The target is a DinB family protein from a Chloroflexota bacterium, or possibly one domain of it. The site is a largely helical surface rich in histidine and arginine, bordered by short strands and loops. The binder is a nanobody, numbered sequentially along its chain rather than by an antibody scheme. All structures and binding outcomes here are computational predictions, and none has been measured.

Target sequence: MPYDEPADLIASAEATIDTIALLLGDISEEVGDTPGAWSIAQILNHLLDTERRYFARVRRLRTESQPQMKVMPDADVTRLTALQAWKLFYKLRQRHIRLLRSLKPGEWRRSGTLSPIGKVTIAGIIRHMSAHDAAHTAQIARRLSGRPG

Starting nanobody: QVQLVESGGGLVQAGDSLRLSCAASGRSISTYIMAWFRQAPGKEREFVAAIDASGRDPYYADSVRGRFTISKDNAKNTVNLRMNSLKSEDTAIYYCAADSDNDLFRIVKAKAYDYWGQGTQVTVSS

The predicted pose of the binder on its target:
């Protein structure tokens, strides 16, 4: 099963920021709009918002015995510039990777509940993060290389 | 584009079991969250179960936890829902759905899903 090993999950988390850094090296603060699609800034803000949620849940699963957590209601979407969102995402992902590297093998199975979703584990959250990273990294690449108009 | 086709619905009695299948085509579902939703007449579509891209992490609505089992076969490009101990309140059209964003925090929200099947009717008589 791909990405089931802690080392593979950590490598995926690292690859995401390395890949996005390479992609963004070709853009400016004034990345333009594409009709009907998320801008680079919108994609990066979404990644930042999701990373905050992942990191918060992983931290609680690490430190609490079977925490009872809730999915926060859909609320304000972060609306930073592409550069601001990228810098914050990069910084937070680096902290997240440091936490993951500090986990003992058995800690990856630590679990709690995330209402209304149900049972979650650290490994499960990071598998979701890896798939989410891949989807949005591909989205960024498409906007930069094949933009309409 | 991924196309989703549900099968396995039908008329059963309370207490029976039923297995729904969702066949996907066009793209591999190995990178998608897959889910089942259901809709009873006059009600809004509601979350039933979901499974992550890898197929390892299932999630269930409280009303079906312990009775229903979602599974995913990435090699066959199918998602299944085994429904045990069926009740009259399980009567609904069941829809298969796919989310390409893989957003765990929206997994129960119908709006998160990009692709939907046409549905299969499950009717549970008492």
């Amino acid at each position: 099963m791909p990405y089931d090993e802690p080392a593979d999950l950590i490598a995926s988390a690292e690859a995401t920021i390395d890949t996005i850094a390479l992609l963004l090296g070709d853009i400016s603060e004034e990345v333009g709009d594409t009709p009907g699609a998320w801008s680079i800034a919108q994609i990066l803000n979404h990644l930042l918002d999701t990373e905050r949620r992942y990191f918060a849940r992983v931290r609680r699963l690490r430190t609490e015995s079977q925490p009872q957590m809730k999915v926060m209601p859909d609320a304000d979407v972060t609306r930073l510039t592409a550069l601001q969102a990228w810098k914050l995402f990069y910084k937070l992902r680096q902290r997240h990777i440091r936490l993951l590297r500090s986990l003992k093998p058995g800690e990856w199975r630590r679990s709690g509940t995330l209402s209304p979703i149900g049972k979650v584990t650290i490994a499960g959250i990071i598998r979701h993060m890896s798939a989410h990273d891949a989807a949005h990294t591909a989205q960024i690449a498409r906007r930069l290389s094949g933009r309409p108009g | 584009q991924v196309q989703l086709v549900e099968s396995g619905g039908g008329l059963v009695q309370a207490g029976d079991s039923l297995r729904l299948s969702c066949a996907a085509s066009g793209r591999s579902i190995s990178t998608y969250i897959m889910a089942w939703f259901r809709q009873a007449p006059g009600k809004e579509r509601e979350f039933v179960a979901a499974i992550d891209a890898s197929g390892r992490d299932p999630y269930y609505a409280d009303s079906v936890r312990g009775r229903f089992t979602i599974s995913k076969d990435n090699a066959k490009n199918t998602v299944n829902l085994r429904m045990n101990s069926l009740k009259s309140e399980d009567t609904a059209i069941y829809y298969c759905a796919a989310d390409s964003d893989n957003d765990l925090f929206r997994i129960v929200k119908a709006k998160a899903y990009d692709y939907w099947g046409q549905g299969t009717q499950v009717t549970v008589s008492s």

Every mutation is in the nanobody. Each candidate is built from and compared with the baseline, the best design so far.

What does N102Q, in CDR3, do to the starting design? The candidate is expected to be a much weaker binder. N102 rests against target A131 and H132. Glutamine keeps the amide but adds a carbon, which may fit poorly in this design, although the model cannot place the candidate reliably enough to show why.

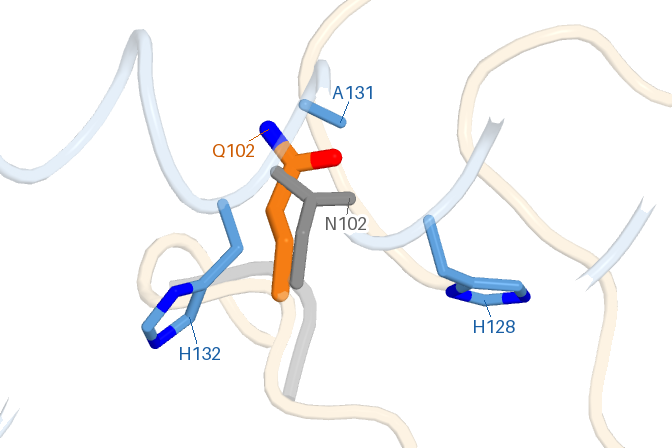
N102Q near target H128, A131 and H132, with the old side chain gray, the new one orange and target residues blue. Here and below, any dashes link polar atoms that lie close in one sampled model; some don't hold up in repeat predictions, and the text doesn't count them.

How do the CDR3 mutations D101E, D103E and F105L fare together? They are expected to give a much weaker binder, with no dependable binding geometry. In the baseline, D101 meets target H136, D103 only grazes the site, and F105 nestles among target T50, R53, Y54, R57, V71 and L114. Leucine may fill that space less well, but the three effects cannot be separated.

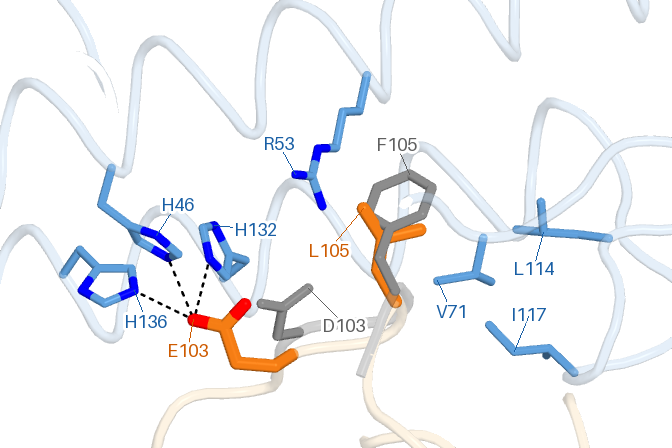
F105L and D103E, with target H46, R53, V71, L114, I117, H132 and H136.

What happens when D52G and Y59D in CDR2 join L104M in CDR3? A weaker binder is expected, in a different orientation. All three original residues touch target H128, with Y59 hydrogen-bonding to it. Now G52 makes a backbone hydrogen bond with target P116, D59 pairs with target K70, and M104 contacts target R57, L114, I125 and H128. These new contacts apparently do not make up for the old arrangement.

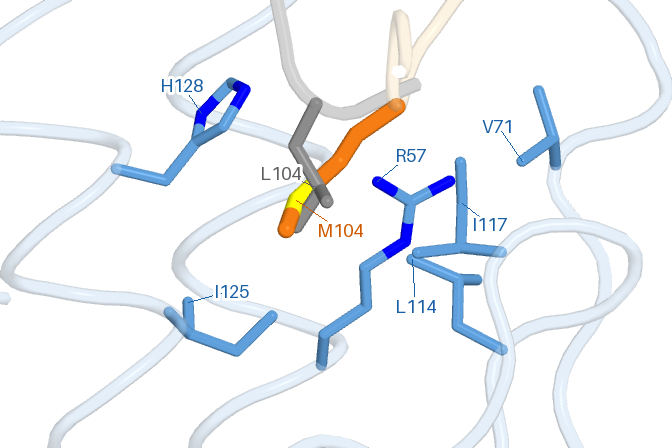
L104M among target R57, V71, L114, I117, I125 and H128.

What about L104V, F105I and V108L, all in CDR3? This candidate is expected to be a far weaker binder, and its placement is uncertain. The original residues form a nonpolar patch against target L114, P116, I117 and their neighbors. The replacements are nonpolar too, so shape may matter as much as hydrophobicity.

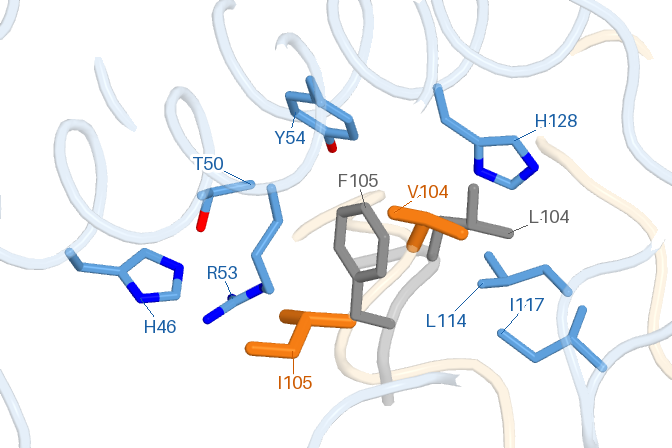
F105I and L104V laid onto the earlier pose, with target H46, T50, R53, Y54, L114, I117 and H128.

How does the nanobody respond to I33L in CDR1 plus I107K in CDR3? It is expected to become a much weaker binder. I33 leans on target H128, and I107 on target I117. Lysine would bring a charge to a nonpolar contact, but with two mutations and no trustworthy complex, that explanation is tentative.

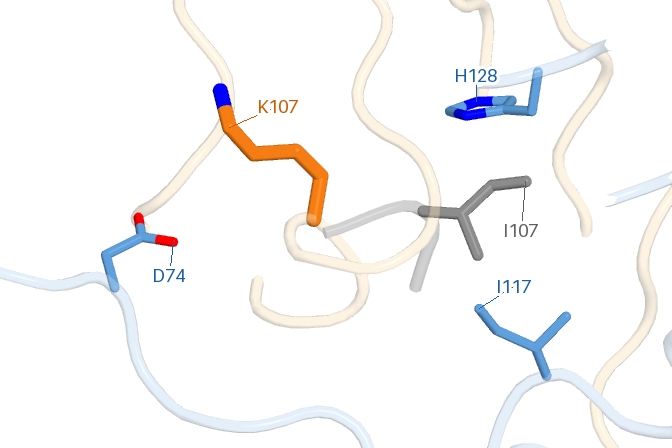
I107K with target D74, I117 and H128.

What follows from S54K in CDR2 and K109P in CDR3? Again a far weaker binder is expected, with no settled position on the target. S54 and K109 only brush target R127 and D74, respectively, so lost contacts explain little. Lysine might be repelled by the arginine, or proline might distort the loop.

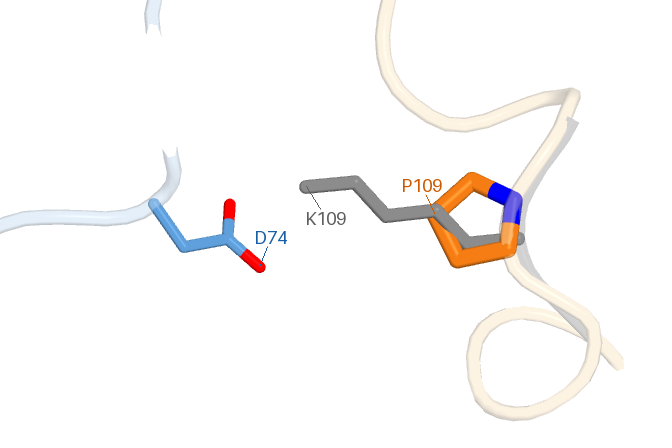
K109P laid onto the earlier pose, near target D74.

Where do D57V in CDR2 and I107L in CDR3 lead? The expected result is a much weaker binder that cannot be docked convincingly. Valine cannot keep the salt bridge from D57 to target R127, while leucine reshapes the side chain facing target I117. Either could contribute.

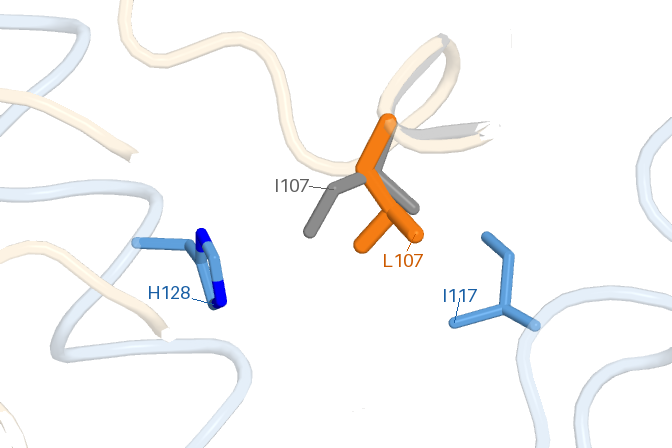
I107L laid onto the earlier pose, with target I117 and H128.

What is the combined effect of I33L, D57Q and F105M, one in each CDR? This too is expected to be a far weaker binder, without a reliable structure. The mutations alter a contact with target H128, remove the charge paired with target R127, and swap the well-surrounded ring at nanobody position 105 for a flexible chain. None can be singled out.

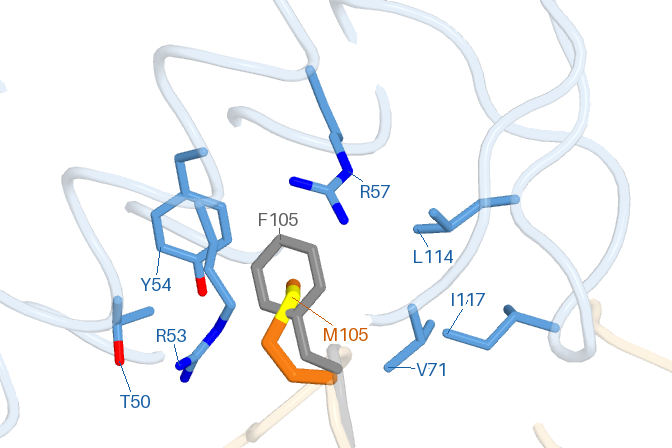
F105M laid onto the earlier pose, among target T50, R53, Y54, R57, V71, L114 and I117.

What does L104I do alone? It is expected to make a weaker binder. Both side chains touch target I117 and H128, so the contacts do not explain the drop. Isoleucine branches closer to the backbone and may fit less comfortably.

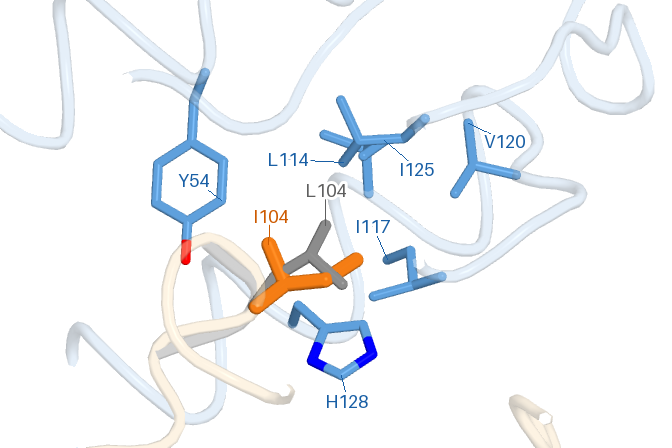
L104I with target Y54, L114, I117, V120, I125 and H128.

How does the pair L104F and F105D perform? The candidate is expected to be a stronger binder and becomes the baseline. F104 keeps leucine's contacts with target I117 and H128 and also reaches target L114 and V120. D105 gives up most of the old ring's packing, but stays against target V71 and forms salt bridges with target R53 and R57.

The pair plausibly matches a ring to the nonpolar patch and an acid to the arginines, though neither mutation is tested alone. The gain comes despite nanobody I33 and V108 losing contacts, and nanobody R27 and D103 approaching like charges at target R142 and D74.

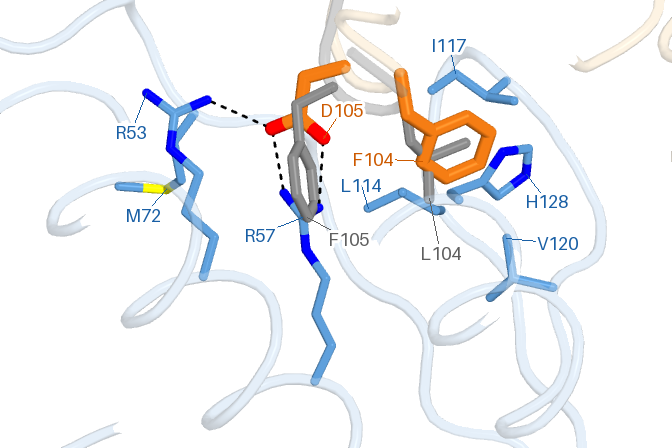
F105D and L104F, with target R53, R57, M72, L114, I117, V120 and H128.

What comes of adding Y59N in CDR2 and D103S in CDR3? A weaker binder is expected. Y59 lies against target I117 and H128 and hydrogen-bonds to the histidine, whereas the shorter N59 hardly reaches I117. Serine removes the like-charge pairing with target D74 but makes no lasting contact. Lost reach at position 59 is a plausible cause.

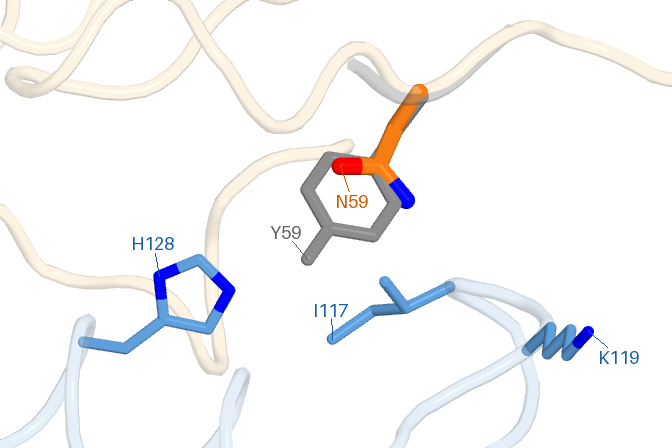
Y59N with target I117, K119 and H128.

What if N102G is combined with the reversals F104L and D105F? The candidate is expected to be a much weaker binder, and its binding mode is unresolved. It gives up the phenylalanine at 104 and the salt bridges to target R53 and R57. Glycine also removes the side chain touching target A131 and H132, and may loosen CDR3.

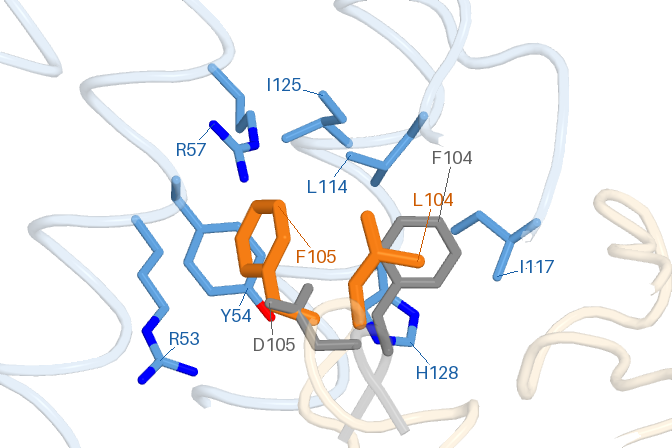
D105F and F104L, with target R53, Y54, R57, L114, I117, I125 and H128.

How does Y59R fare on its own? It is expected to be a stronger binder and is carried forward as the baseline. Arginine loses tyrosine's contacts with target H128, stays against target I117, and hydrogen-bonds to the backbone of target I117 and K119. Its length and hydrogen-bond donors seem to suit this strand.

Elsewhere, nanobody D57 trades its salt bridge with target R127 for a hydrogen bond to target H128, and nanobody N102 gains one to the backbone of target A131. Nanobody F104 loses touch with target L114.

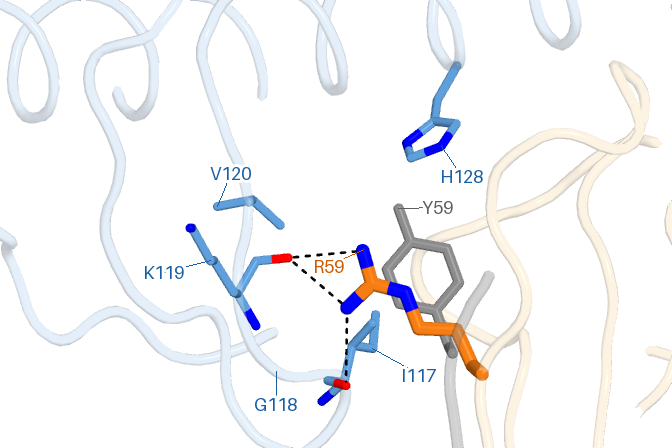
Y59R beside target I117, G118, K119, V120 and H128.

What do D101F and N102Q do to this baseline? The candidate is expected to be about as strong a binder, and is not kept. F101 extends aspartate's contact with target H136 to target Q139. Q102 still touches target A131 but loses the backbone hydrogen bond. N102Q is far less costly here than in the starting design, so its effect appears to depend on context.

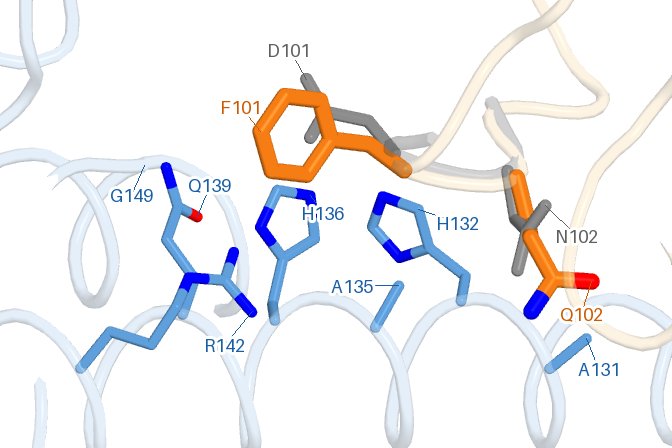
D101F and N102Q, with target A131, H132, A135, H136, Q139, R142 and G149.

And D101F by itself? It is likewise expected to be an equally strong binder, so the baseline stays. The ring again lies against target H136 and Q139, without a clear benefit. Comparing the two candidates suggests that N102Q makes little difference in this setting.

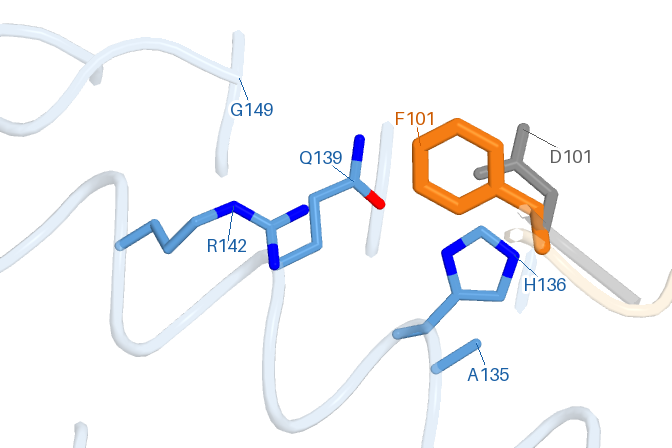
D101F with target A135, H136, Q139, R142 and G149.

What happens when D101F is accompanied by S100I and D103E? A stronger binder is expected, and all three mutations enter the baseline. I100, like serine, only skims target A135, and F101 again meets target H136 and Q139. D103 sat near the like charge of target D74, whereas the longer E103 hydrogen-bonds to target H46, H132 and H136.

Since D101F alone changes little, reaching these histidines is the likeliest explanation, though S100I may contribute. D103E also appeared in a much poorer candidate, alongside D101E and F105L, so it does not guarantee a gain.

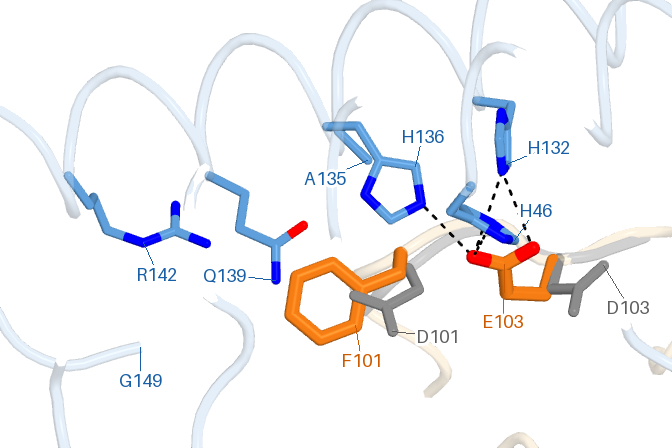
D101F and D103E, with target H46, H132, A135, H136, Q139, R142 and G149.

How do the reversals E103D and D105F affect this design? They are expected to yield a much weaker binder. D103 loses the hydrogen bonds to the histidines and only grazes target H132. F105 regains packing against target T50, R53, Y54, R57 and L114 but cannot form the salt bridges. Together, the two polar anchors appear to outweigh that packing.

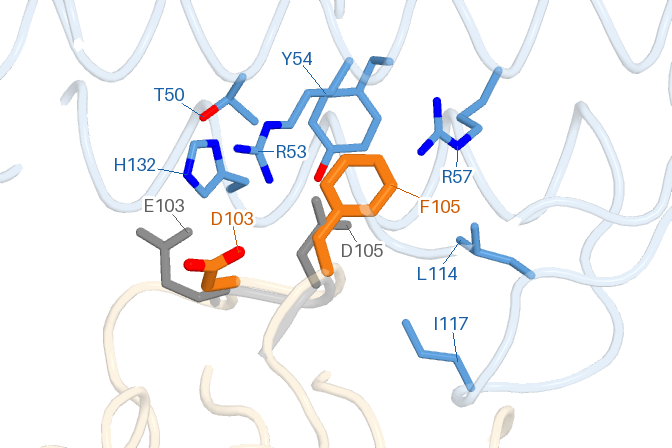
D105F and E103D, with target T50, R53, Y54, R57, L114, I117 and H132.

What about R56S in CDR2 with F104A in CDR3? The candidate is expected to be a far weaker binder, with no credible placement. Serine removes a salt bridge to target D4, along with a like-charge approach to target R127. Alanine removes the ring lying against target I117, V120 and H128. Both losses may matter.

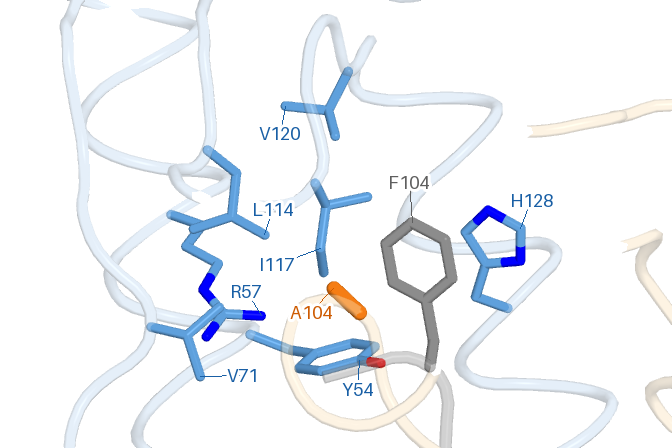
F104A laid onto the earlier pose, with target Y54, R57, V71, L114, I117, V120 and H128.

The best design overall carries Y59R, S100I, D101F, D103E, L104F and F105D. It is expected to be a much stronger binder than the start, and its interface is modelled with confidence.

Final nanobody: QVQLVESGGGLVQAGDSLRLSCAASGRSISTYIMAWFRQAPGKEREFVAAIDASGRDPRYADSVRGRFTISKDNAKNTVNLRMNSLKSEDTAIYYCAADIFNEFDRIVKAKAYDYWGQGTQVTVSS

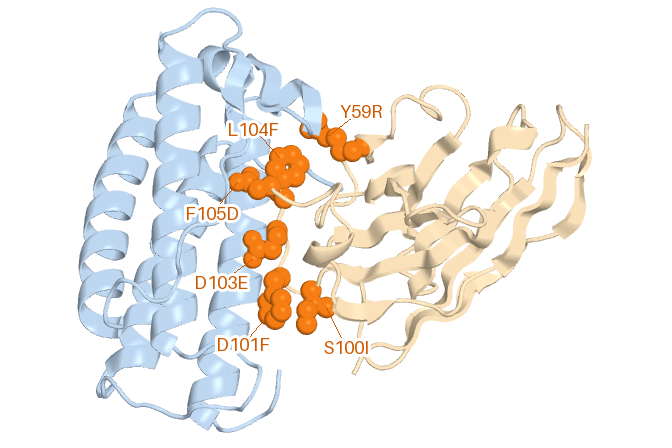
The final complex, with the target pale blue, the nanobody pale orange and side chains that differ from the start as orange spheres.

For this target, the predictions favor three neighboring CDR3 anchors: glutamate at 103 to reach target H46, H132 and H136, an aromatic ring at 104 against target I117, V120 and H128, and an acid at 105 facing target R53 and R57. In CDR2, they favor arginine at 59 to bond with the backbone of target I117 and K119.

Supporting contacts come from nanobody R56 and R106, paired with target D4 and D74, nanobody D52 and D57 at target H128, and nanobody N102 and I107 at target A131 and I117. Position 101 accepts either aspartate or phenylalanine.

The predictions discourage isoleucine at 104 and, less certainly because they come in combinations, small side chains at 104, short ones at 59, aliphatic ones at 105 and replacements for I107. They also discourage returning 103 and 105 together to aspartate and phenylalanine.